Target, a peptidoglycan-binding domain-containing protein from an unclassified Nostoc (possibly a single domain): MNRFNGLQLGDSGLRVKQLQQQLKDIGLYTDAIDGKLSESVKNAIVNFQTSKKMQADGIVGIKTWVALLWI

Starting antibody Fv, numbered sequentially along each chain: VH: DVQLVESGGGLVQPGGSRKLSCAASGFTFSEYGMHWVRQAPEMGLEWVAYIVFNGKVKYYGDTVKGRFTISRDNPKNTLFLQMTSLRSEDTAMYYCARGRERLGGERNGEYYWGQGTSVTVSS VL: NIMLTQSPSSLAVSAGERVTMSCKSTQSLLNELKNRNRLAWYQQKPGQSPKLLIYWASTRQSGVPDRFTGSGSGTDFTLTINSVQPEDLAVYYCHQDYSGHTFGGGTKLEIK

Folding the sequences together gives this model.
């Protein structure tokens, strides 16, 4: 099983809510804060990763989390 | 000081098109997402659209989705709203606004609004 | 969609009086992880654009007089103006940005 410990499309829960809120706080997301990692959330993640010249895979692992918190 | 100046309003026929502009100054425009909000005569406020700082992601209210397009030109510090298939219920004062969301996280609840530009959709 | 209901729709008071107005949400606006209610209050004076008064339900925007106080949590929120001044004549709107963006219908404050 490829368990990356990252949040990705289709995931749900409190960690996704935290992600949505952080993306909103930095101006990259203004859709639902519902704890569901939708295409809209993925698009915001990819935009962030691209802007930071990271691998833009739409998956929030440790590197992406650190970058989101240290922005 | 932060300034937002809307333009491009006026009278337009139903089914017509119009492009609004918002000139921004007094802040680093490319660091902020931007909003359009409207207010029909003697009515409340309705959120219309949002565009992220680099223009790559856009969000729309249900009443305008498919008819309006938000865009930005960061080198020119300008926000746009392209409106098409206009209806009488689109008659409103249109404001651009800078919220407190930006790269680096939310700061000081600093919300700024322009003075608005009026759009009237009438035969 | 989150709906906001403001009450009363209008009221008139004398200068110096205390005013309260309500904003009720169909869903909780509390971000429990950050312990913040994503509810704001705006003032719109005649002929002017809206001006932010209160954000996160109870935090005054810089430059807003301390007679303006926001309170409440979850679904029920109140804006209070202690000792109303003539320049407070306006329509007051609540706004949520917890999930999407919604404005209340407004409360019109008139000074007798």
């Amino acid at each position: 099983m490829n368990r990356f410990n990252g949040l990705q499309l289709g995931d749900s829960g409190l960690r996704v809510k935290q992600l949505q809120q952080q993306l909103k706080d930095i101006g990259l997301y203004t859709d639902a804060i519902d704890g569901k990692l939708s295409e809209s959330v993925k698009n915001a993640i990819v935009n962030f990763q691209t802007s930071k010249k990271m691998q833009a895979d739409g998956i929030v692992g440790i590197k992406t989390w650190v970058a989101l918190l240290w922005i | 000081d932060v300034q937002l100046v809307e333009s491009g309003g006026g009278l337009v026929q139903p089914g017509g098109s119009r492009k609004l502009s918002c000139a921004a100054s007094g802040f680093t425009f490319s660091e902020y997402g931007m909003h359009w909000v409207r207010q029909a005569p003697e009515m409340g406020l309705e959120w219309v659209a949002y565009i992220v700082f680099n223009g790559k992601v856009k969000y729309y209210g249900d009443t305008v989705k498919g008819r309006f397009t938000i865009s930005r030109d960061n080198p020119k510090n300008t926000l746009f709203l392209q409106m098409t298939s206009l209806r009488s219920e689109d008659t409103a004062m249109y404001y651009c606004a800078r919220g407190r969301e930006r790269l680096g996280g939310e700061r000081n609840g600093e919300y700024y609004w322009g003075q608005g530009t009026s759009v009237t959709v009438s035969s | 969609n989150i709906m906001l209901t403001q009450s009363p729709s209008s009221l008139a008071v004398s200068a110096g009086e205390r005013v309260t107005m309500s904003c009720k949400s169909t869903q909780s606006l509390l971000n429990e992880l950050k312990n913040r209610n994503r509810l704001a209050w705006y003032q719109q004076k005649p002929g002017q654009s809206p001006k932010l008064l209160i954000y996160w339900a109870s935090t005054r925007q810089s430059g807003v007089p301390d007679r303006f106080t926001g309170s409440g949590s979850g679904t029920d929120f109140t804006l209070t103006i202690n000792s109303v001044q003539p320049e407070d004549l306006a329509v007051y709107y609540c706004h949520q940005d917890y999930s999407g963006h919604t404005f209340g219908g407004g409360t019109k404050l008139e000074i007798k």

All structures and binding outcomes below were computed; none was measured.

## Design 1

Introducing heavy Glu101Pro and light Arg38Gly into the starting design was predicted to loosen its grip on the target. Heavy Glu101, in CDR-H3, had packed against target Asp25 and Gly27. Light Arg38, in CDR-L1, had lain against the like-charged target Lys24 and formed a salt bridge with Asp25. The variant could not be placed reliably. Removing the salt bridge or stiffening the heavy loop may have been responsible.

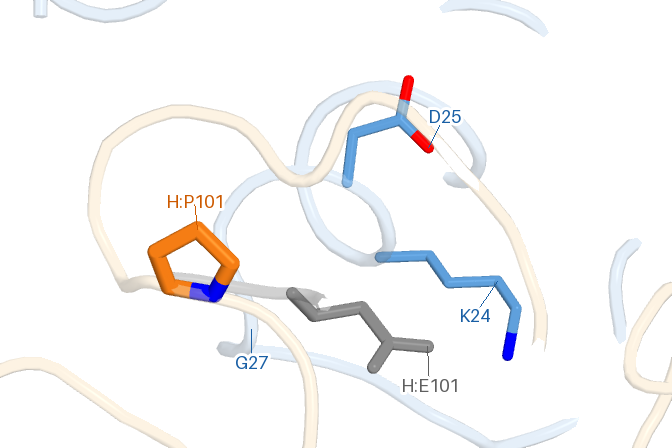
Heavy Glu101Pro overlaid on the earlier pose near target Lys24, Asp25 and Gly27, with the old side chain gray, the new one orange and target residues blue. Throughout, dashed lines are the polar contacts of just the one model drawn; the text counts only contacts that most of the models share.

## Design 2

For the variant with heavy Phe53Arg and light Asp97Tyr, binding was expected to be much weaker than that of the starting design. Heavy Phe53 (CDR-H2) had rested on target Leu28, while light Asp97 (CDR-L3) had touched target Lys24 and hydrogen-bonded to it through its own backbone. No dependable pose emerged. Either a charge beside the hydrophobic leucine or a bulky ring in place of the aspartate could have been costly.

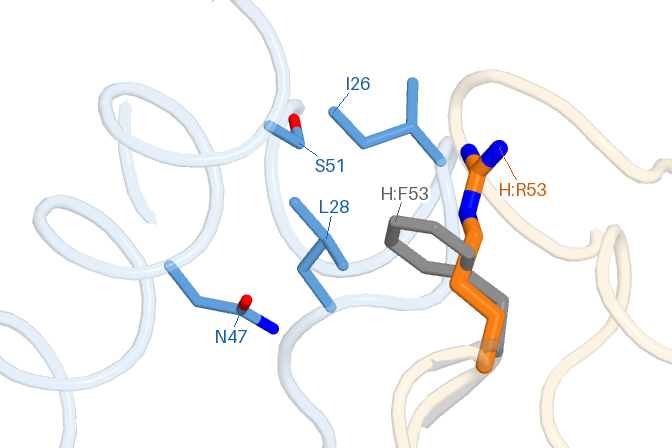
Heavy Phe53Arg overlaid on the earlier pose near target Ile26, Leu28, Asn47 and Ser51.

## Design 3

In the predictions, light His101Phe appeared to compromise binding severely. This CDR-L3 histidine had packed against target Thr30 and hydrogen-bonded to it, and the variant's placement was uncertain. Phenylalanine retains a ring but cannot form that bond, suggesting that polarity mattered here.

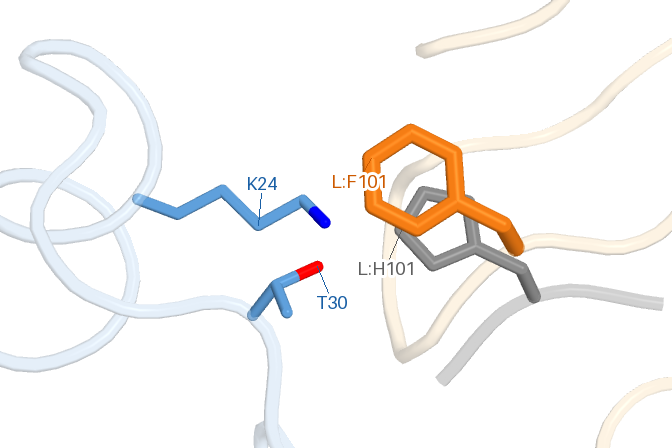
Light His101Phe with target Lys24 and Thr30.

## Design 4

Heavy Arg102Leu with light Asp97Trp probably impaired binding greatly, according to the model. Heavy Arg102 (CDR-H3) had only grazed target Asp25, Ile26 and Gly27, whereas light Asp97 had held target Lys24. No reliable complex was obtained. Both large aromatics tried at light 97 had now accompanied large losses, hinting at crowding, although neither was tested alone.

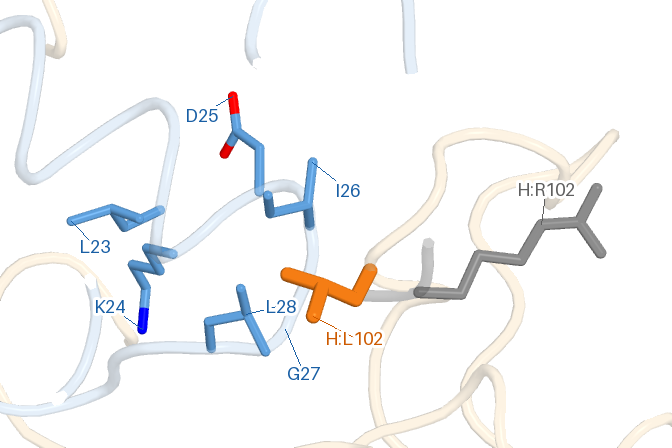
Heavy Arg102Leu overlaid on the earlier pose beside target residues Leu23 to Leu28.

## Design 5

The model estimated that heavy Val57Leu with heavy Glu106Arg boosted binding. In CDR-H2, heavy Val57 had touched only target Asn47; the longer leucine also reached Asn43 and Ala44 on the same helix. In CDR-H3, heavy Glu106 had shared a backbone hydrogen bond with target Asp25 but brought a negative charge close to it. The arginine made no lasting target contact.

Elsewhere, heavy Glu101 gained packing on target Ile26, and light Arg38 no longer lay close to target Lys24. Light Leu33 lost its contact with target Gln18, and light Lys34 its salt bridge with target Asp25. Broader packing and less repulsion plausibly outweighed these losses, but the two substitutions could not be credited separately. Both were carried forward in the new best design so far.

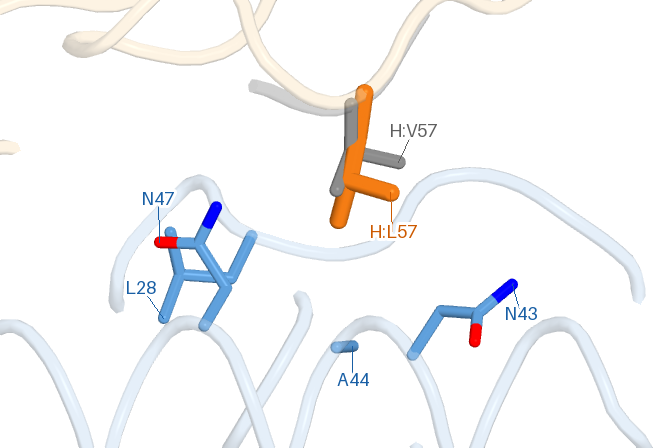
Heavy Val57Leu with target Leu28, Asn43, Ala44 and Asn47.

## Design 6

Grafting light His101Phe onto the best design so far was predicted to weaken its hold. The histidine's hydrogen bond to target Thr30 disappeared, and the phenylalanine found no stable contact to replace it. This supported the reading of design 3 on a different background.

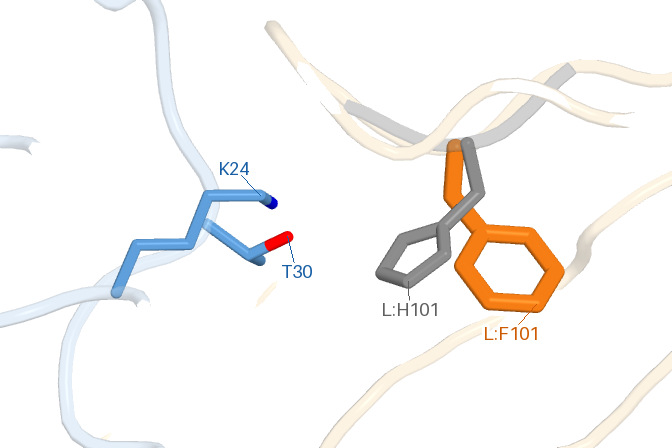
Light His101Phe with target Lys24 and Thr30.

## Design 7

For heavy Glu101Arg, expected binding was on par with the best design so far. The glutamate had packed along target Asp25, Ile26 and Gly27, whereas the arginine only brushed Ile26. Meanwhile, heavy Arg100 came to rest on target Asp25, light Lys34 regained its salt bridge with that residue, and the light Gly100 backbone bonded to target Lys24. These gains may have offset the lost packing. The substitution was not kept.

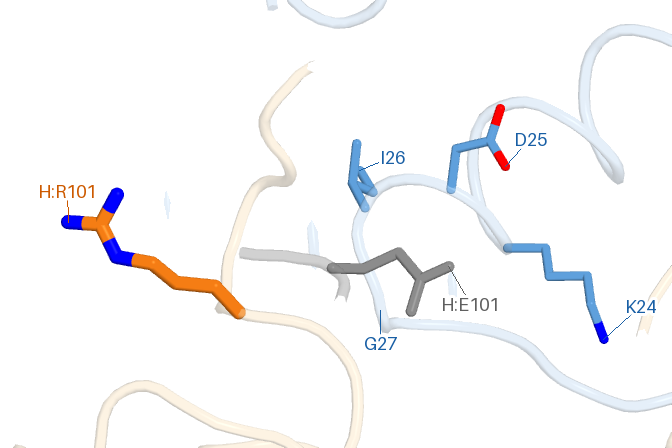
Heavy Glu101Arg beside target residues Lys24 to Gly27.

## Design 8

Heavy Glu101Tyr with light Arg38Tyr appeared neutral in the predictions. Heavy Tyr101 covered target Asp25, Ile26 and Gly27, as the glutamate had. Light Tyr38 exchanged the arginine's salt bridge for hydrogen bonds to target Gln21 and Asp25, and light Leu33 again touched target Gln18. An uncharged hydrogen-bond donor thus seemed an adequate partner for Asp25 in this combination. Neither substitution was retained.

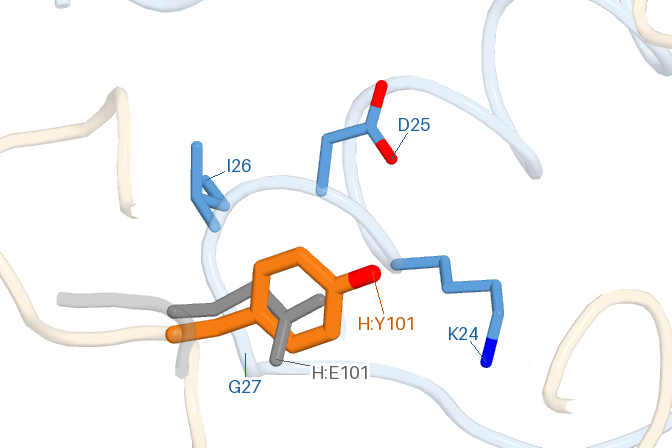
Heavy Glu101Tyr beside target residues Lys24 to Gly27.

## Design 9

Light Ser99Pro probably impaired binding severely, as modelled. This CDR-L3 serine had packed on target Ile33 and hydrogen-bonded to its backbone. The variant had no trustworthy pose. Proline lacks the hydroxyl and restricts the loop's conformation, and either property could have undone the contact.

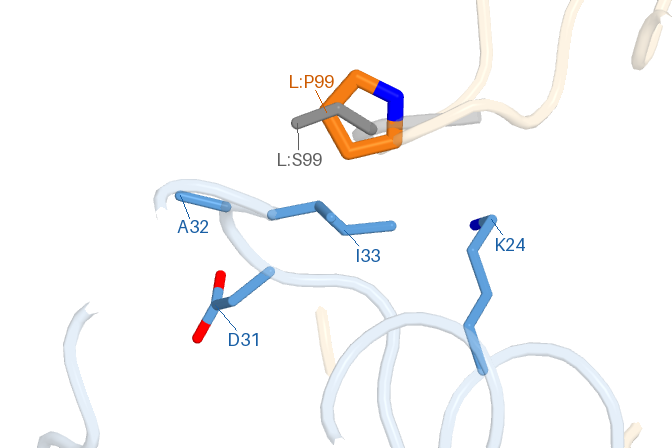
Light Ser99Pro with target Lys24, Asp31, Ala32 and Ile33.

## Design 10

The model estimated that heavy Tyr59Ser with heavy Glu101Gln greatly diminished binding. Heavy Tyr59 (CDR-H2) had hydrogen-bonded to the backbone of target Leu28 and lain across Tyr29, Thr30 and Asp31, while heavy Glu101 had covered target Asp25 to Gly27. The complex could not be modelled with confidence. Because heavy 101 had tolerated arginine, the likelier cause was the serine, which is too short to span that target loop.

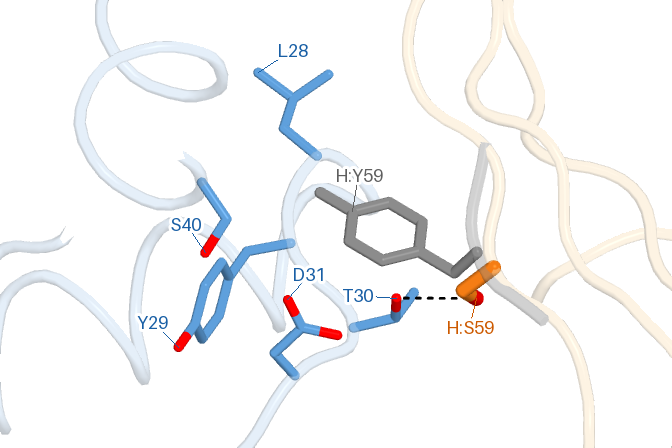
Heavy Tyr59Ser overlaid beside target residues Leu28 to Asp31 and Ser40.

## Design 11

Adding heavy Leu103Pro and light Gly100Ile to the best design so far left its predicted grip essentially unchanged. Heavy Leu103 (CDR-H3) had skimmed target Ile26, Phe48, Ser51 and Lys52; the proline skimmed only Ile26. Light Gly100 (CDR-L3) had made marginal contacts, whereas the isoleucine packed on target Asp31 and Ala32.

Heavy Tyr59 gained packing on target Leu28, light Lys34 bridged to target Asp25, and the light Tyr98 backbone bonded to target Gln21, but heavy Asn54 lost its hydrogen bond to target Asn47. The added contacts brought no net predicted benefit, and the pair was not kept.

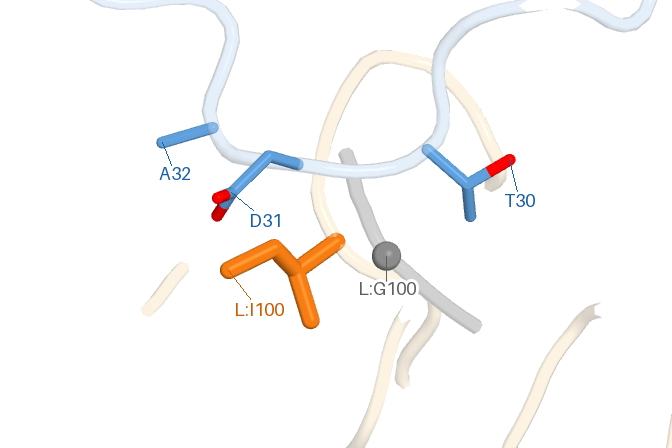
Light Gly100Ile with target Thr30, Asp31 and Ala32.

## Design 12

For heavy Val52Tyr, binding was expected to be far weaker than that of the best design so far. This CDR-H2 valine had packed against target Leu28, and no convincing pose was found with tyrosine. The site probably suited a compact hydrophobic side chain and lacked room for the ring.

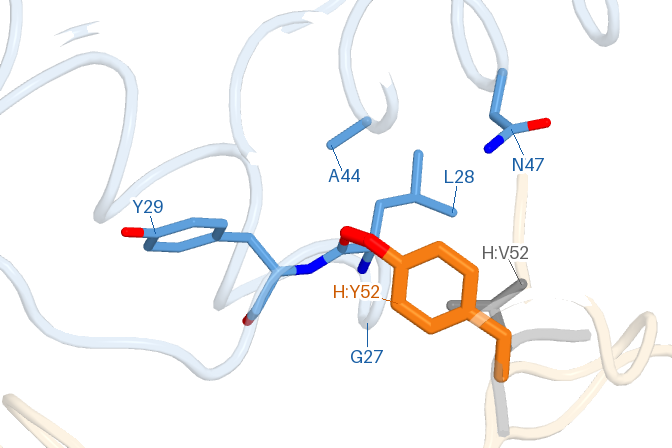
Heavy Val52Tyr with target Gly27, Leu28, Tyr29, Ala44 and Asn47.

## Design 13

In the predictions, heavy Arg102Ile appeared to strengthen binding. Both side chains made only glancing contact with target Ile26. Elsewhere, light Lys34 recovered its salt bridge with target Asp25, and the light Gly100 backbone bonded to target Lys24. The same two bonds had formed in design 7 without benefit, so the contacts did not fully explain the result. The branched isoleucine may have acted indirectly, through the shape of CDR-H3. It was carried forward in the new best design so far.

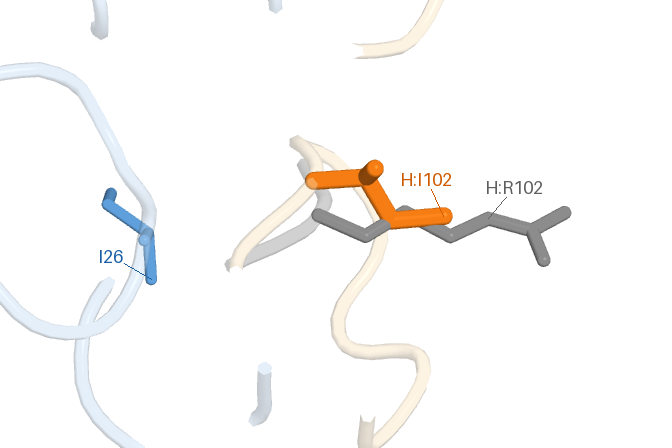
Heavy Arg102Ile with target Ile26.

## Design 14

Heavy Glu101Arg with light Asn31Asp probably impaired binding, by the model's estimate. Heavy Glu101 had packed on target Ile26 and the like-charged Asp25, whereas the arginine scarcely reached Ile26. In CDR-L1, light Asp31 kept the asparagine's packing on target Gln21 but placed a negative charge near target Asp25.

The light Leu33 backbone gained a bond to target Gln21, while light Tyr98 lost its bond to that residue and light Ser99 released target Ile33. Since heavy Glu101Arg had been neutral on the previous background, the new aspartate was the likelier cause.

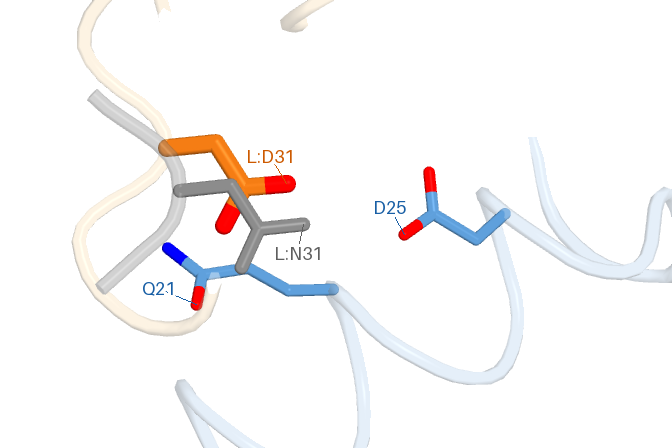
Light Asn31Asp with target Gln21 and Asp25.

## Design 15

The model estimated that light Tyr98Trp sharply diminished binding. This CDR-L3 tyrosine had hydrogen-bonded to target Gln21 and packed on Ile33. Tryptophan touched both residues but did not form the bond. In addition, light Ser99 lost both its packing and its hydrogen bond at target Ile33, and light Gly100 lost its bond to target Lys24. The larger ring may have dislodged the adjoining loop residues.

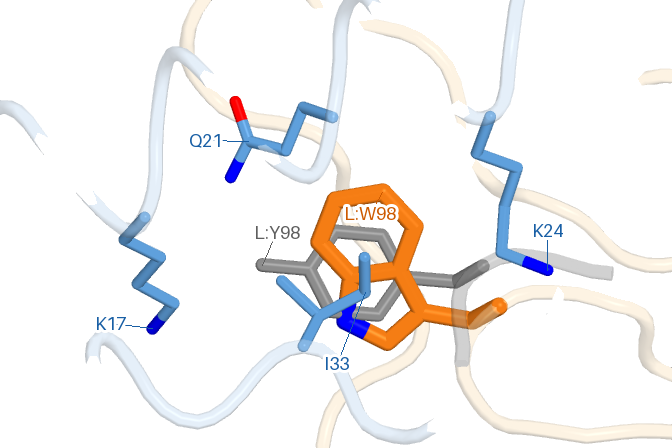
Light Tyr98Trp with target Lys17, Gln21, Lys24 and Ile33.

## Design 16

Grafting heavy Arg100Gln and light Asn31Asp onto the best design so far was predicted to loosen its grip. Heavy Arg100 (CDR-H3) had made no persistent target contact, and the glutamine merely brushed target Lys24, Asp25 and Gly27. Light Asp31 still packed on target Gln21 and again lay near Asp25, while light Gly100 lost its bond to target Lys24. Both substitutions made the antibody more negative, which may have been unfavorable opposite that aspartate.

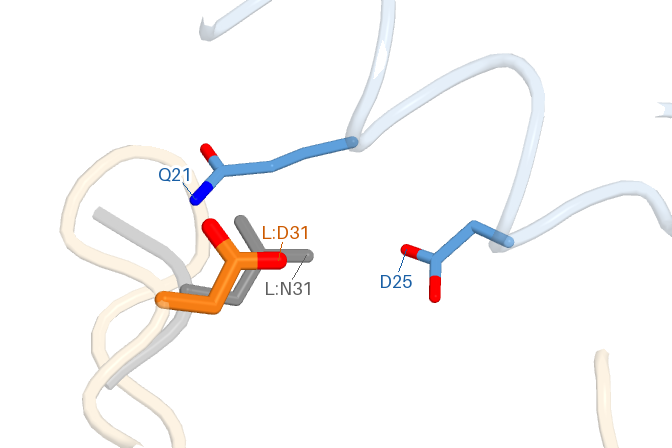
Light Asn31Asp with target Gln21 and Asp25.

## Design 17

For light Asn31Asp with light His101Phe, expected binding was weaker than that of the best design so far. Light 31 kept its packing on target Gln21, this time without a close approach to Asp25. Light Phe101 touched target Thr30 but could not replace the histidine's hydrogen bond. Given designs 3 and 6, that loss alone might have accounted for the outcome.

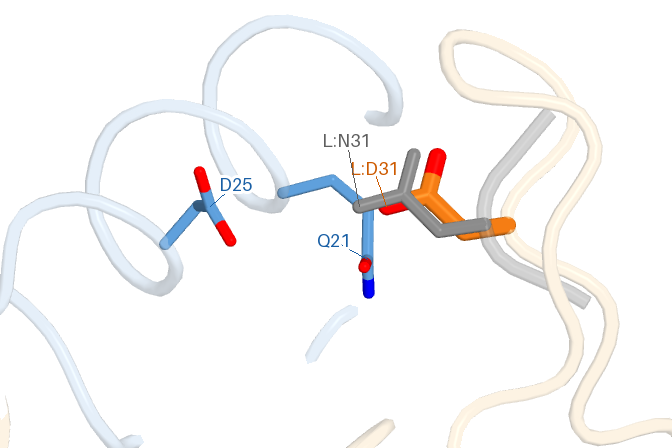
Light Asn31Asp with target Gln21 and Asp25.

## Design 18

Heavy Glu101Ser with light Gly100Pro appeared to compromise predicted binding severely. Heavy Glu101 had packed on target Asp25 and Ile26, and the light Gly100 backbone had bonded to target Lys24. The variant's position on the target was unresolved. Light 100 had accommodated isoleucine in design 11, so proline's backbone constraint was a more plausible problem than its bulk, although the shorter heavy side chain may have contributed.

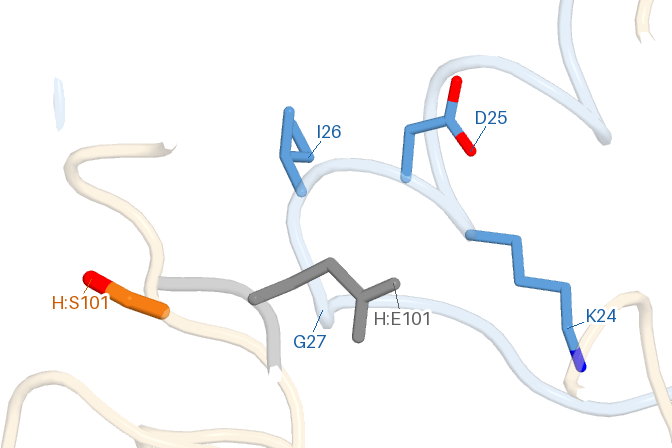
Heavy Glu101Ser overlaid on the earlier pose beside target residues Lys24 to Gly27.

## Overall best design and the target's preferences

Design 13 was the best overall, carrying heavy Val57Leu, Arg102Ile and Glu106Arg with an unchanged light chain. It was predicted to bind far better than the starting design, and its interface was modelled with moderate confidence.

Final sequence: VH: DVQLVESGGGLVQPGGSRKLSCAASGFTFSEYGMHWVRQAPEMGLEWVAYIVFNGKLKYYGDTVKGRFTISRDNPKNTLFLQMTSLRSEDTAMYYCARGREILGGRRNGEYYWGQGTSVTVSS VL: NIMLTQSPSSLAVSAGERVTMSCKSTQSLLNELKNRNRLAWYQQKPGQSPKLLIYWASTRQSGVPDRFTGSGSGTDFTLTINSVQPEDLAVYYCHQDYSGHTFGGGTKLEIK

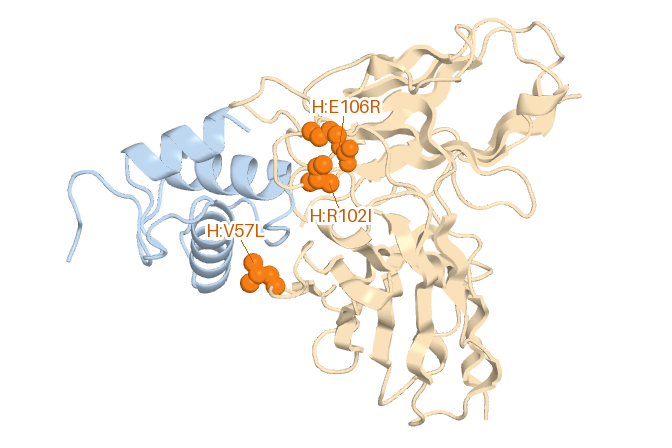
The final complex, with the target pale blue, the antibody pale orange and the side chains that differ from the start shown as orange spheres.

Against the target loop from Gly27 to Asp31, the predictions favored retaining a hydrophobic and aromatic surface: heavy Val52 and Phe53 on Leu28, and heavy Tyr50 and Tyr59, which combined packing with hydrogen bonds to the target backbone. On the adjacent helix, heavy Asn54 bonded to target Asn47, and the favored design used leucine at heavy 57 to reach target Asn43 and Ala44.

In CDR-L3, the predictions favored the original hydrogen-bonding residues: light Tyr98 for target Gln21, light Ser99 for the target Ile33 backbone and light His101 for target Thr30, with the backbones of light Asp97 and Gly100 holding target Lys24. Target Asp25 was best met by positive or hydrogen-donating side chains, such as light Lys34 and Arg38. In CDR-H3, isoleucine was preferred to arginine at heavy 102, while heavy 101 was fairly permissive and remained acidic despite lying near target Asp25.

The clearest substitutions to avoid, each disfavored on its own, were heavy Val52Tyr and light Tyr98Trp, Ser99Pro and His101Phe. Evidence from paired substitutions was less certain, but it also argued against large aromatics at light 97, proline at light 100, shortening heavy Tyr59 and adding negative charge near target Asp25.